A binder for this site on AbiEi, the antitoxin and transcriptional regulator of a type IV toxin–antitoxin system from Enterobacterales, has a mixed chemical problem to solve. A strand offers backbone hydrogen bonds, while the neighbouring helices and loops present greasy side chains interspersed with charged ones. Covering the former must not leave the latter buried without partners.

The target sequence is: MNSEKDLKRIMIKEKELTVSCAELADYEVVDAIGKLISFEHVAELFQGLVNLSPRKVQDILERSSSVQANRVFLFLGRYYDHQWVNRVDETRIKLGAGKRQVVEKGRFDERYQITVPEILNVKKR

The starting design, a 63-residue minibinder, is: MKVVLFFKGYGAMRVIYEGKRYLIIYSPKKKDFIVFELDDNGNPLKEYVLPAIDDKINLELLQ

Computed backbone of the complex, before any changes:
């Protein structure tokens, strides 16, 4: 039972380890698309994100002012049909207005008004 | 002795270990991790790759 305490401080042989919750770290990776990591690499990572907590995702997305990161996070969650995305209330998330060019050469996603890599425009089933 | 983090079902973790900040990103198909050592503002100082064994990273390999 550690809702707000997703950071854990552990002493192992006099060395301290602090670990963030996965939801926050994955959000930060999305926010770093184009800076530290490619959209395609983040998509590969999202394919395996089956165990995210909808409550933690909701809280992170609600608190963020990054329209682009919010849109991309939701796009990838829906692209891979993760169950947690269906429990997210998008009306409480800042999705902004207008189109965002997340990648230079890609296809436009009508739902979230972002460009995405062309390999991701066709839903994989 | 090994100090490991388990990443199955998770994609990335932010870690503070031995006074350094890291963003660790799992690539399960490649069976490796991309590791960014970060400054206090979250800017990358170093980037390197470490192997994944059974979805785990050995934290003793962090630089």

Every structure and outcome here is computed, and no affinity has been measured. At the start, the binder's second strand pairs with the target's T18 and S20, while its third and fourth strands cover the target's V29, L36, I37, H41 and L45. Each candidate makes changes to the template, meaning the best binder so far.

Should Y17→F with E18→M be considered a downgrade from the template? No, it is predicted to be a lateral move. On the binder's second strand, F17 keeps the contact with target L17 and adds target K15. In the adjoining loop, M18 cannot form a salt bridge with K15, but binder E60 takes over that pairing.

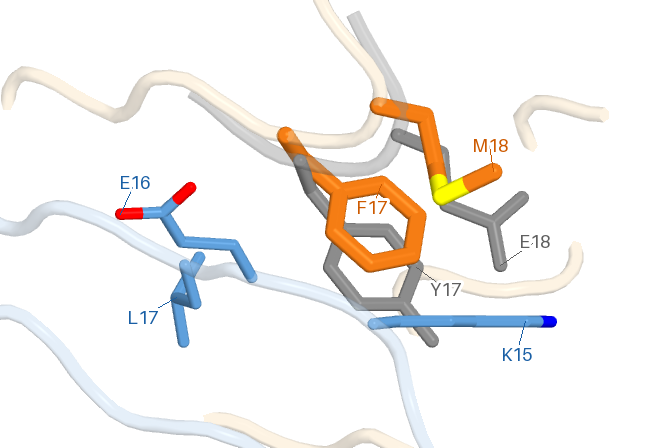
Y17→F and E18→M near target K15, E16 and L17, with old side chains gray, new ones orange and target residues blue. Only one of the repeated predictions is pictured each time, with dashes for its possible hydrogen bonds; the text follows the consensus of the predictions, so the two can differ.

Is E18→M alone an upgrade? No, the prediction is more of a sidegrade. The methionine makes no lasting contact, and binder E60 again pairs with target K15, so this particular glutamate seems replaceable.

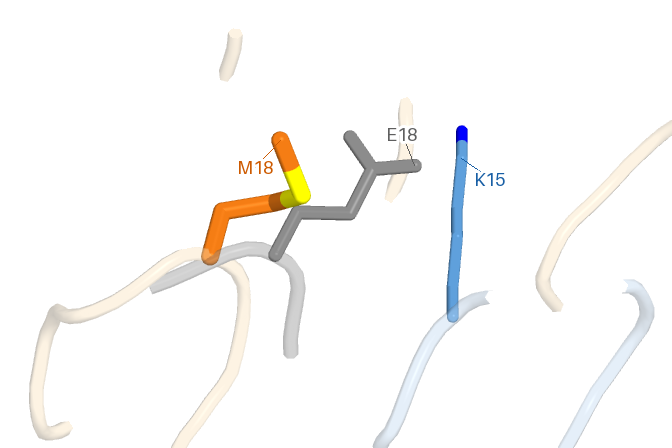
E18→M beside target K15.

What is Y26→F likely to do to binding? Likely nothing. This third-strand tyrosine only grazes target L45, and phenylalanine only grazes target H41 and L45, so the hydroxyl probably has little work to do.

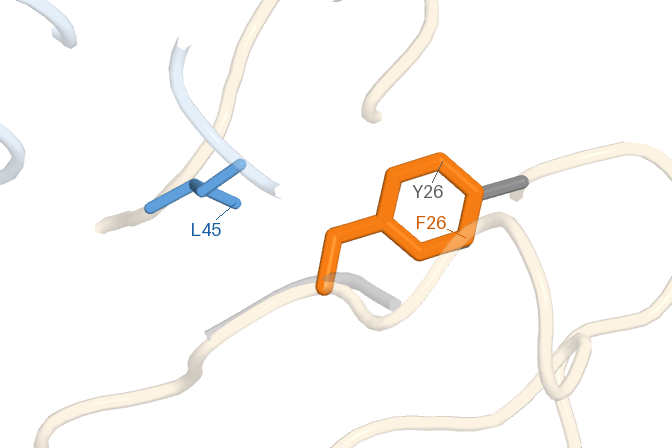
Y26→F beside target L45.

Would M13→L with Y17→F hurt the binder's grip? No, predicted binding holds steady. On the second strand, L13 preserves the hydrophobic contact with target V19 and adds A22, while F17 rests against target K15 and L17. Binder E60 replaces E18 as the partner of K15.

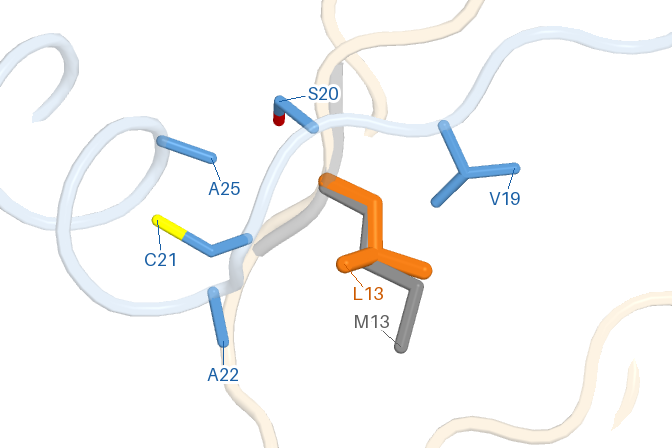
M13→L near target V19, A22 and A25.

Would the binder bind better or worse after P44→V and V49→I? Neither, the prediction is similar. Valine covers target L36 from a binder loop, as proline did, and position 49, on the fifth strand, stays out of steady contact. Binder L5 and E18 lose their packing on target V19 and K15 at no apparent cost.

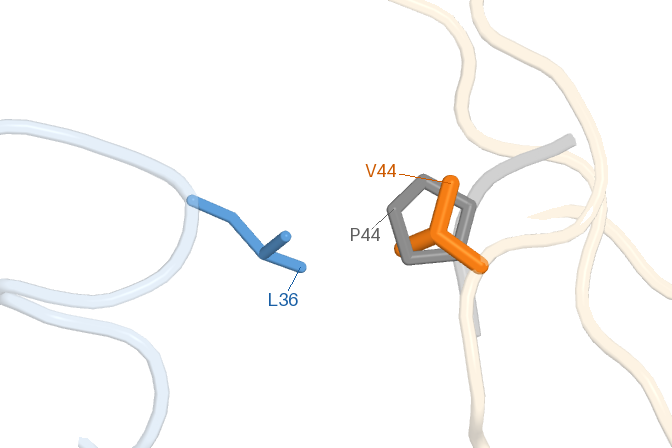
P44→V beside target L36.

Does Y17→V count as a downgrade? No, it is computed to be essentially level. The short valine merely brushes target E16 and L17, and binder M13 leaves target V19. Binder V15 now meets L17, which may compensate for the missing ring.

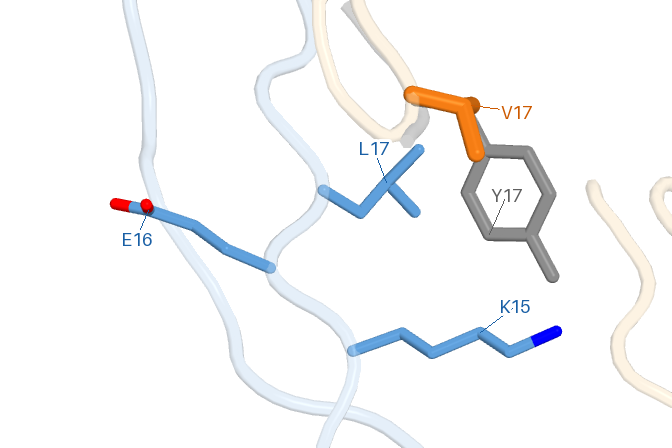
Y17→V near target K15, E16 and L17.

Is Y17→F with D40→E an upgrade? No, it is a predicted sidegrade. F17 again lies against target K15 and L17, and binder L5 also reaches L17. Lengthening the acid at loop position 40 still gives it no steady partner.

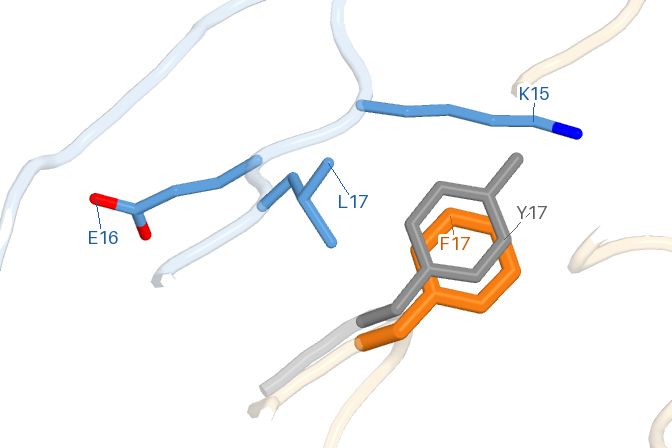
Y17→F near target K15, E16 and L17.

What are E18→Q and I25→V likely to do to binding? Likely very little. Neutral Q18 touches target K15 without the salt bridge. On the third strand, the smaller V25 keeps target L45 but lets go of V29 and I37. The contacts do not explain why these losses are tolerated.

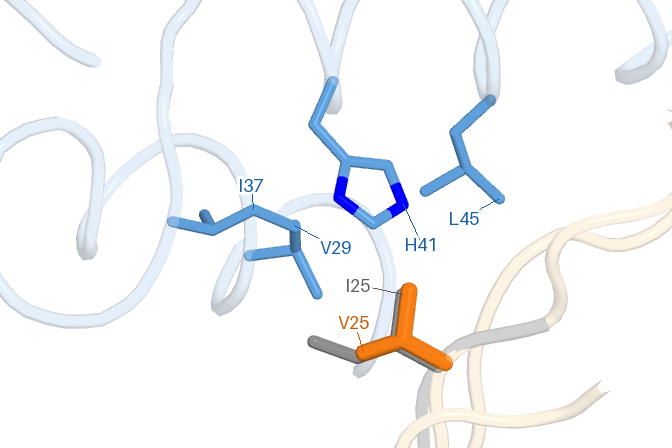
I25→V near target V29, I37, H41 and L45.

Would A12→N with F36→W hurt the binder's grip? Yes, it is predicted to weaken binding. In the template, A12 on the second strand nestles against target A25 and makes a backbone hydrogen bond to target D26, while F36 on the fourth covers target L36. Both new side chains are larger and might crowd these spots, but the candidate cannot be placed reliably, so its contacts are unknown.

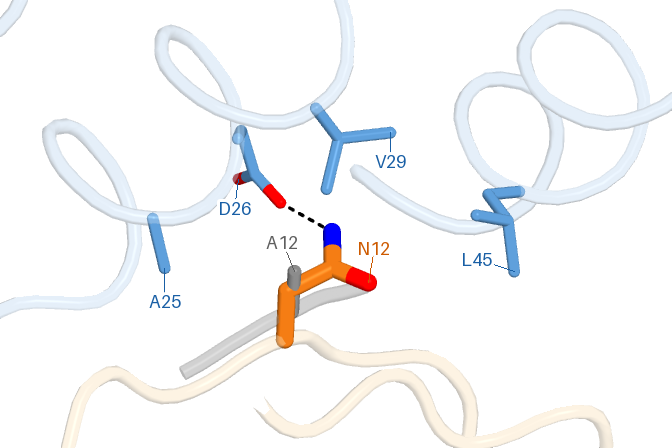
A12→N near target A25, D26, V29 and L45.

Would the binder bind better or worse after A12→E and F36→V? Worse, by the prediction, and again the binding arrangement is uncertain. Glutamate could bring a negative charge close to target D26, while valine offers target L36 less surface. Both candidates that enlarge A12 suffer, suggesting limited room, but both also replace F36, so the cause remains open.

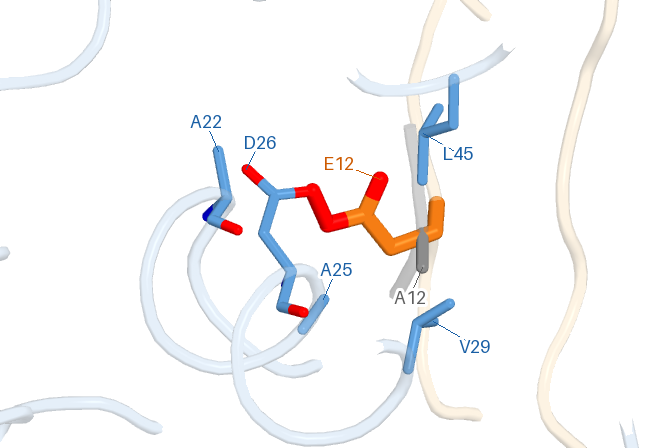
A12→E near target A22, A25, D26, V29 and L45.

Should V15→L with I16→N be considered a downgrade? No, the modelled result is about even. On the second strand, L15 settles against target L17, which valine only skimmed. N16 keeps the backbone pairing with target T18 and trades side-chain packing for a hydrogen bond. Binder E18 and L59 lose their packing on target K15 and L17, perhaps offsetting any gain.

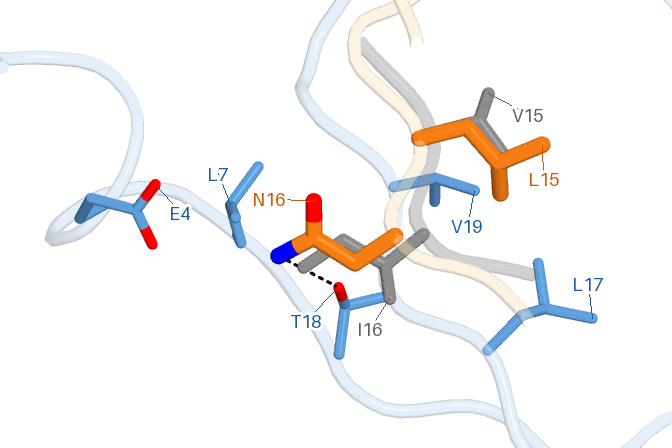
I16→N and V15→L near target L17, T18 and V19.

Is Y17→F with V49→T an upgrade? No, predicted binding is much the same. F17 touches target K15 and L17 as in earlier candidates, and the polar T49, like valine, has no lasting contact with the target.

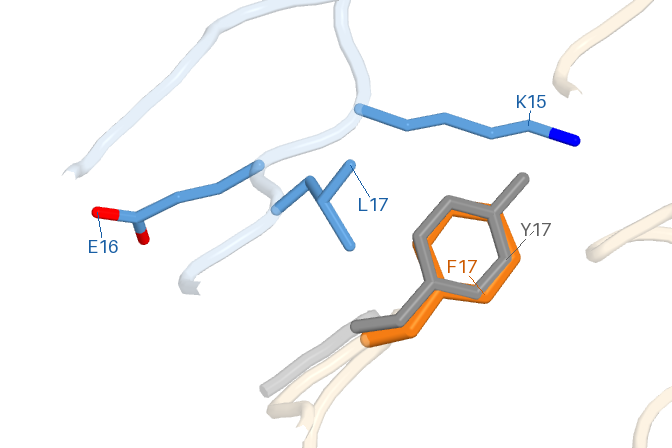
Y17→F near target K15, E16 and L17.

What are Y10→P and S27→M likely to do to binding? Likely enhance it greatly, and this candidate becomes the template. Both positions lie in binder loops. Y10 rested on target A22, whereas P10 sits against target G48, where the absence of a side chain allows a close approach. S27 made a hydrogen bond to target H41, whereas the long, nonpolar M27 lies across target H41, E44 and L45.

Elsewhere, binder K30 gains a salt bridge with target E44, and binder V3 and L38 reach target L17 and L36, while binder L5 and I25 release target V19 and I37. Better coverage of the target helix plausibly explains the gain, though neither change is tested alone.

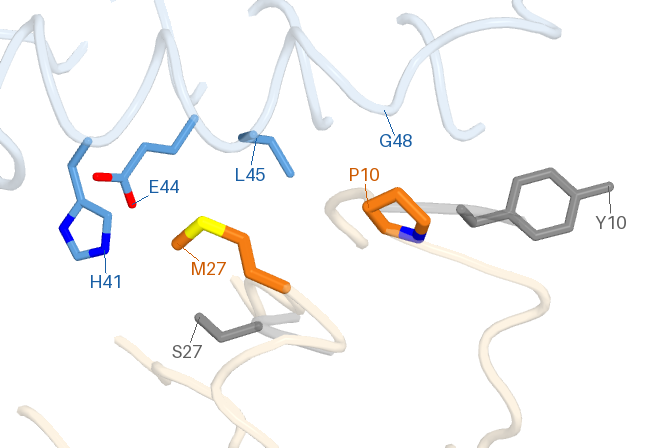
Y10→P and S27→M near target H41, E44, L45 and G48, with the old binder laid onto the new pose.

Would M13→I with R14→Y hurt the binder's grip? Yes, predicted binding is far weaker. On the second strand, I13 still touches target V19 and Y14 keeps the backbone bonds to target S20. Gone are the arginine's salt bridge and packing with target E28 and its hydrogen bond to target N2. Binder V3 also leaves target L17, and binder E18 loses its bridge to target K15. Removing the arginine is the likelier cause, although it is not isolated.

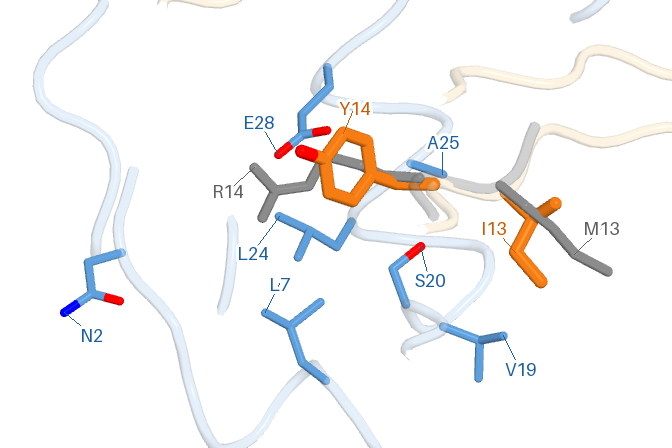
R14→Y and M13→I near target N2, V19, S20 and E28.

Would the binder bind better or worse after I16→T? Better, by the prediction, so the change joins the template. T16 keeps the backbone pairing with target T18 but gives up side-chain packing, while binder V15 gains target V19. Threonine is branched like isoleucine and suits a strand, so its smaller size may let the strands settle together. Polarity alone seems insufficient, since the earlier candidate with N16 was level.

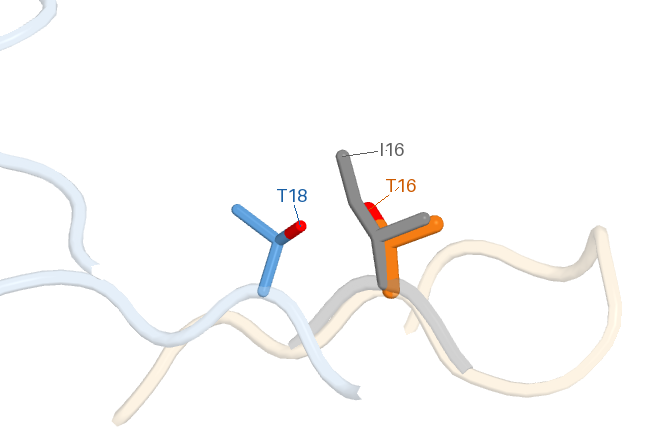
I16→T beside target T18.

Is Y17→F with K30→R a downgrade? No, it is computed to be a lateral move. Either ring at 17 covers target K15 and L17. In its loop, R30 keeps the salt bridge with target E44, packs against it and adds a hydrogen bond to target H41. Binder M27 loses H41, so the gains may cancel against that loss.

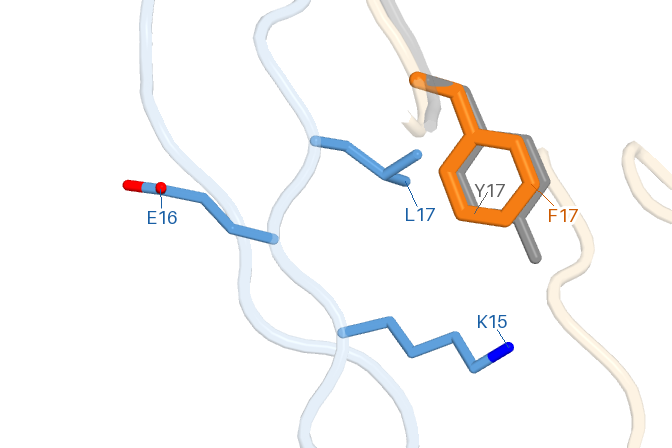
Y17→F near target K15, E16 and L17.

Is P44→K with D54→N an upgrade? Yes, a predicted upgrade, and both loop changes enter the template. The binder's K44 only grazes target L36, which proline covered, position 54 has no steady contact before or after, and binder V15 loses target V19. These contacts do not explain the gain. The pair makes the binder more positive, which might suit the target's acidic helices.

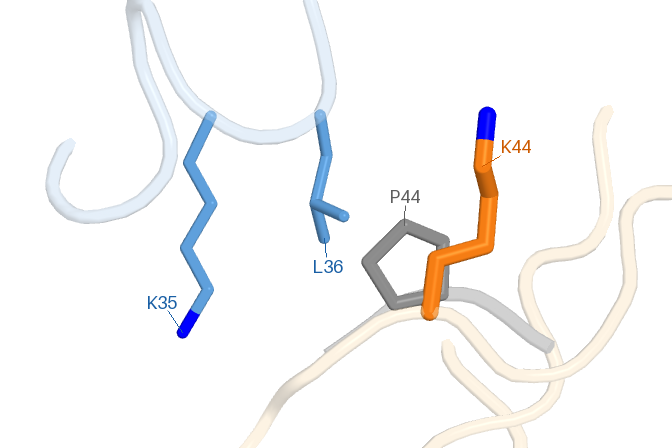
P44→K near target K35 and L36.

This candidate is the best overall and is predicted to bind far better than the start, with a confidently modelled interface. It carries Y10→P, S27→M, I16→T, P44→K and D54→N.

Its sequence is: MKVVLFFKGPGAMRVTYEGKRYLIIYMPKKKDFIVFELDDNGNKLKEYVLPAINDKINLELLQ

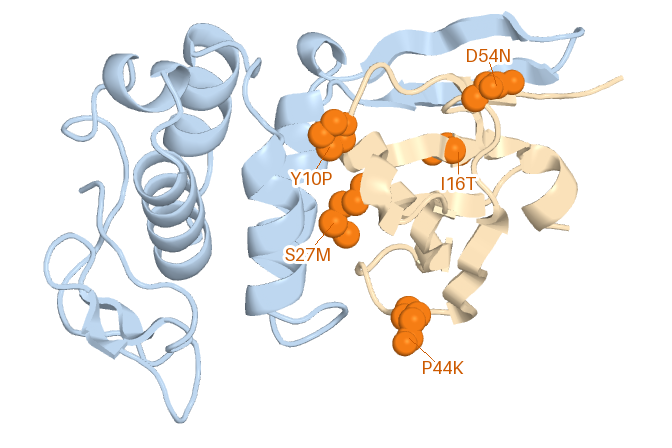
The final complex, with the target pale blue, the binder pale orange and the side chains that differ from the start as orange spheres.

For this target, the predictions favor a strand that pairs through binder positions 14 and 16 with target S20 and T18, using arginine at 14 to reach target E28 and a compact threonine at 16. They favor proline at 10 against target G48 together with methionine at 27 over target E44 and L45, and a positive side chain at 30 to meet E44. Nonpolar side chains at binder positions 13, 23, 25, 36 and 38 cover target V19, V29, L45 and L36. Lysine at 44 and asparagine at 54 help as a pair, for uncertain reasons.

Binder positions 17, 18, 26, 40 and 49 tolerate the changes tried but offer no predicted gain. The predictions argue against replacing R14 and M13 with tyrosine and isoleucine, and against placing a larger polar residue at binder position 12 while also replacing F36.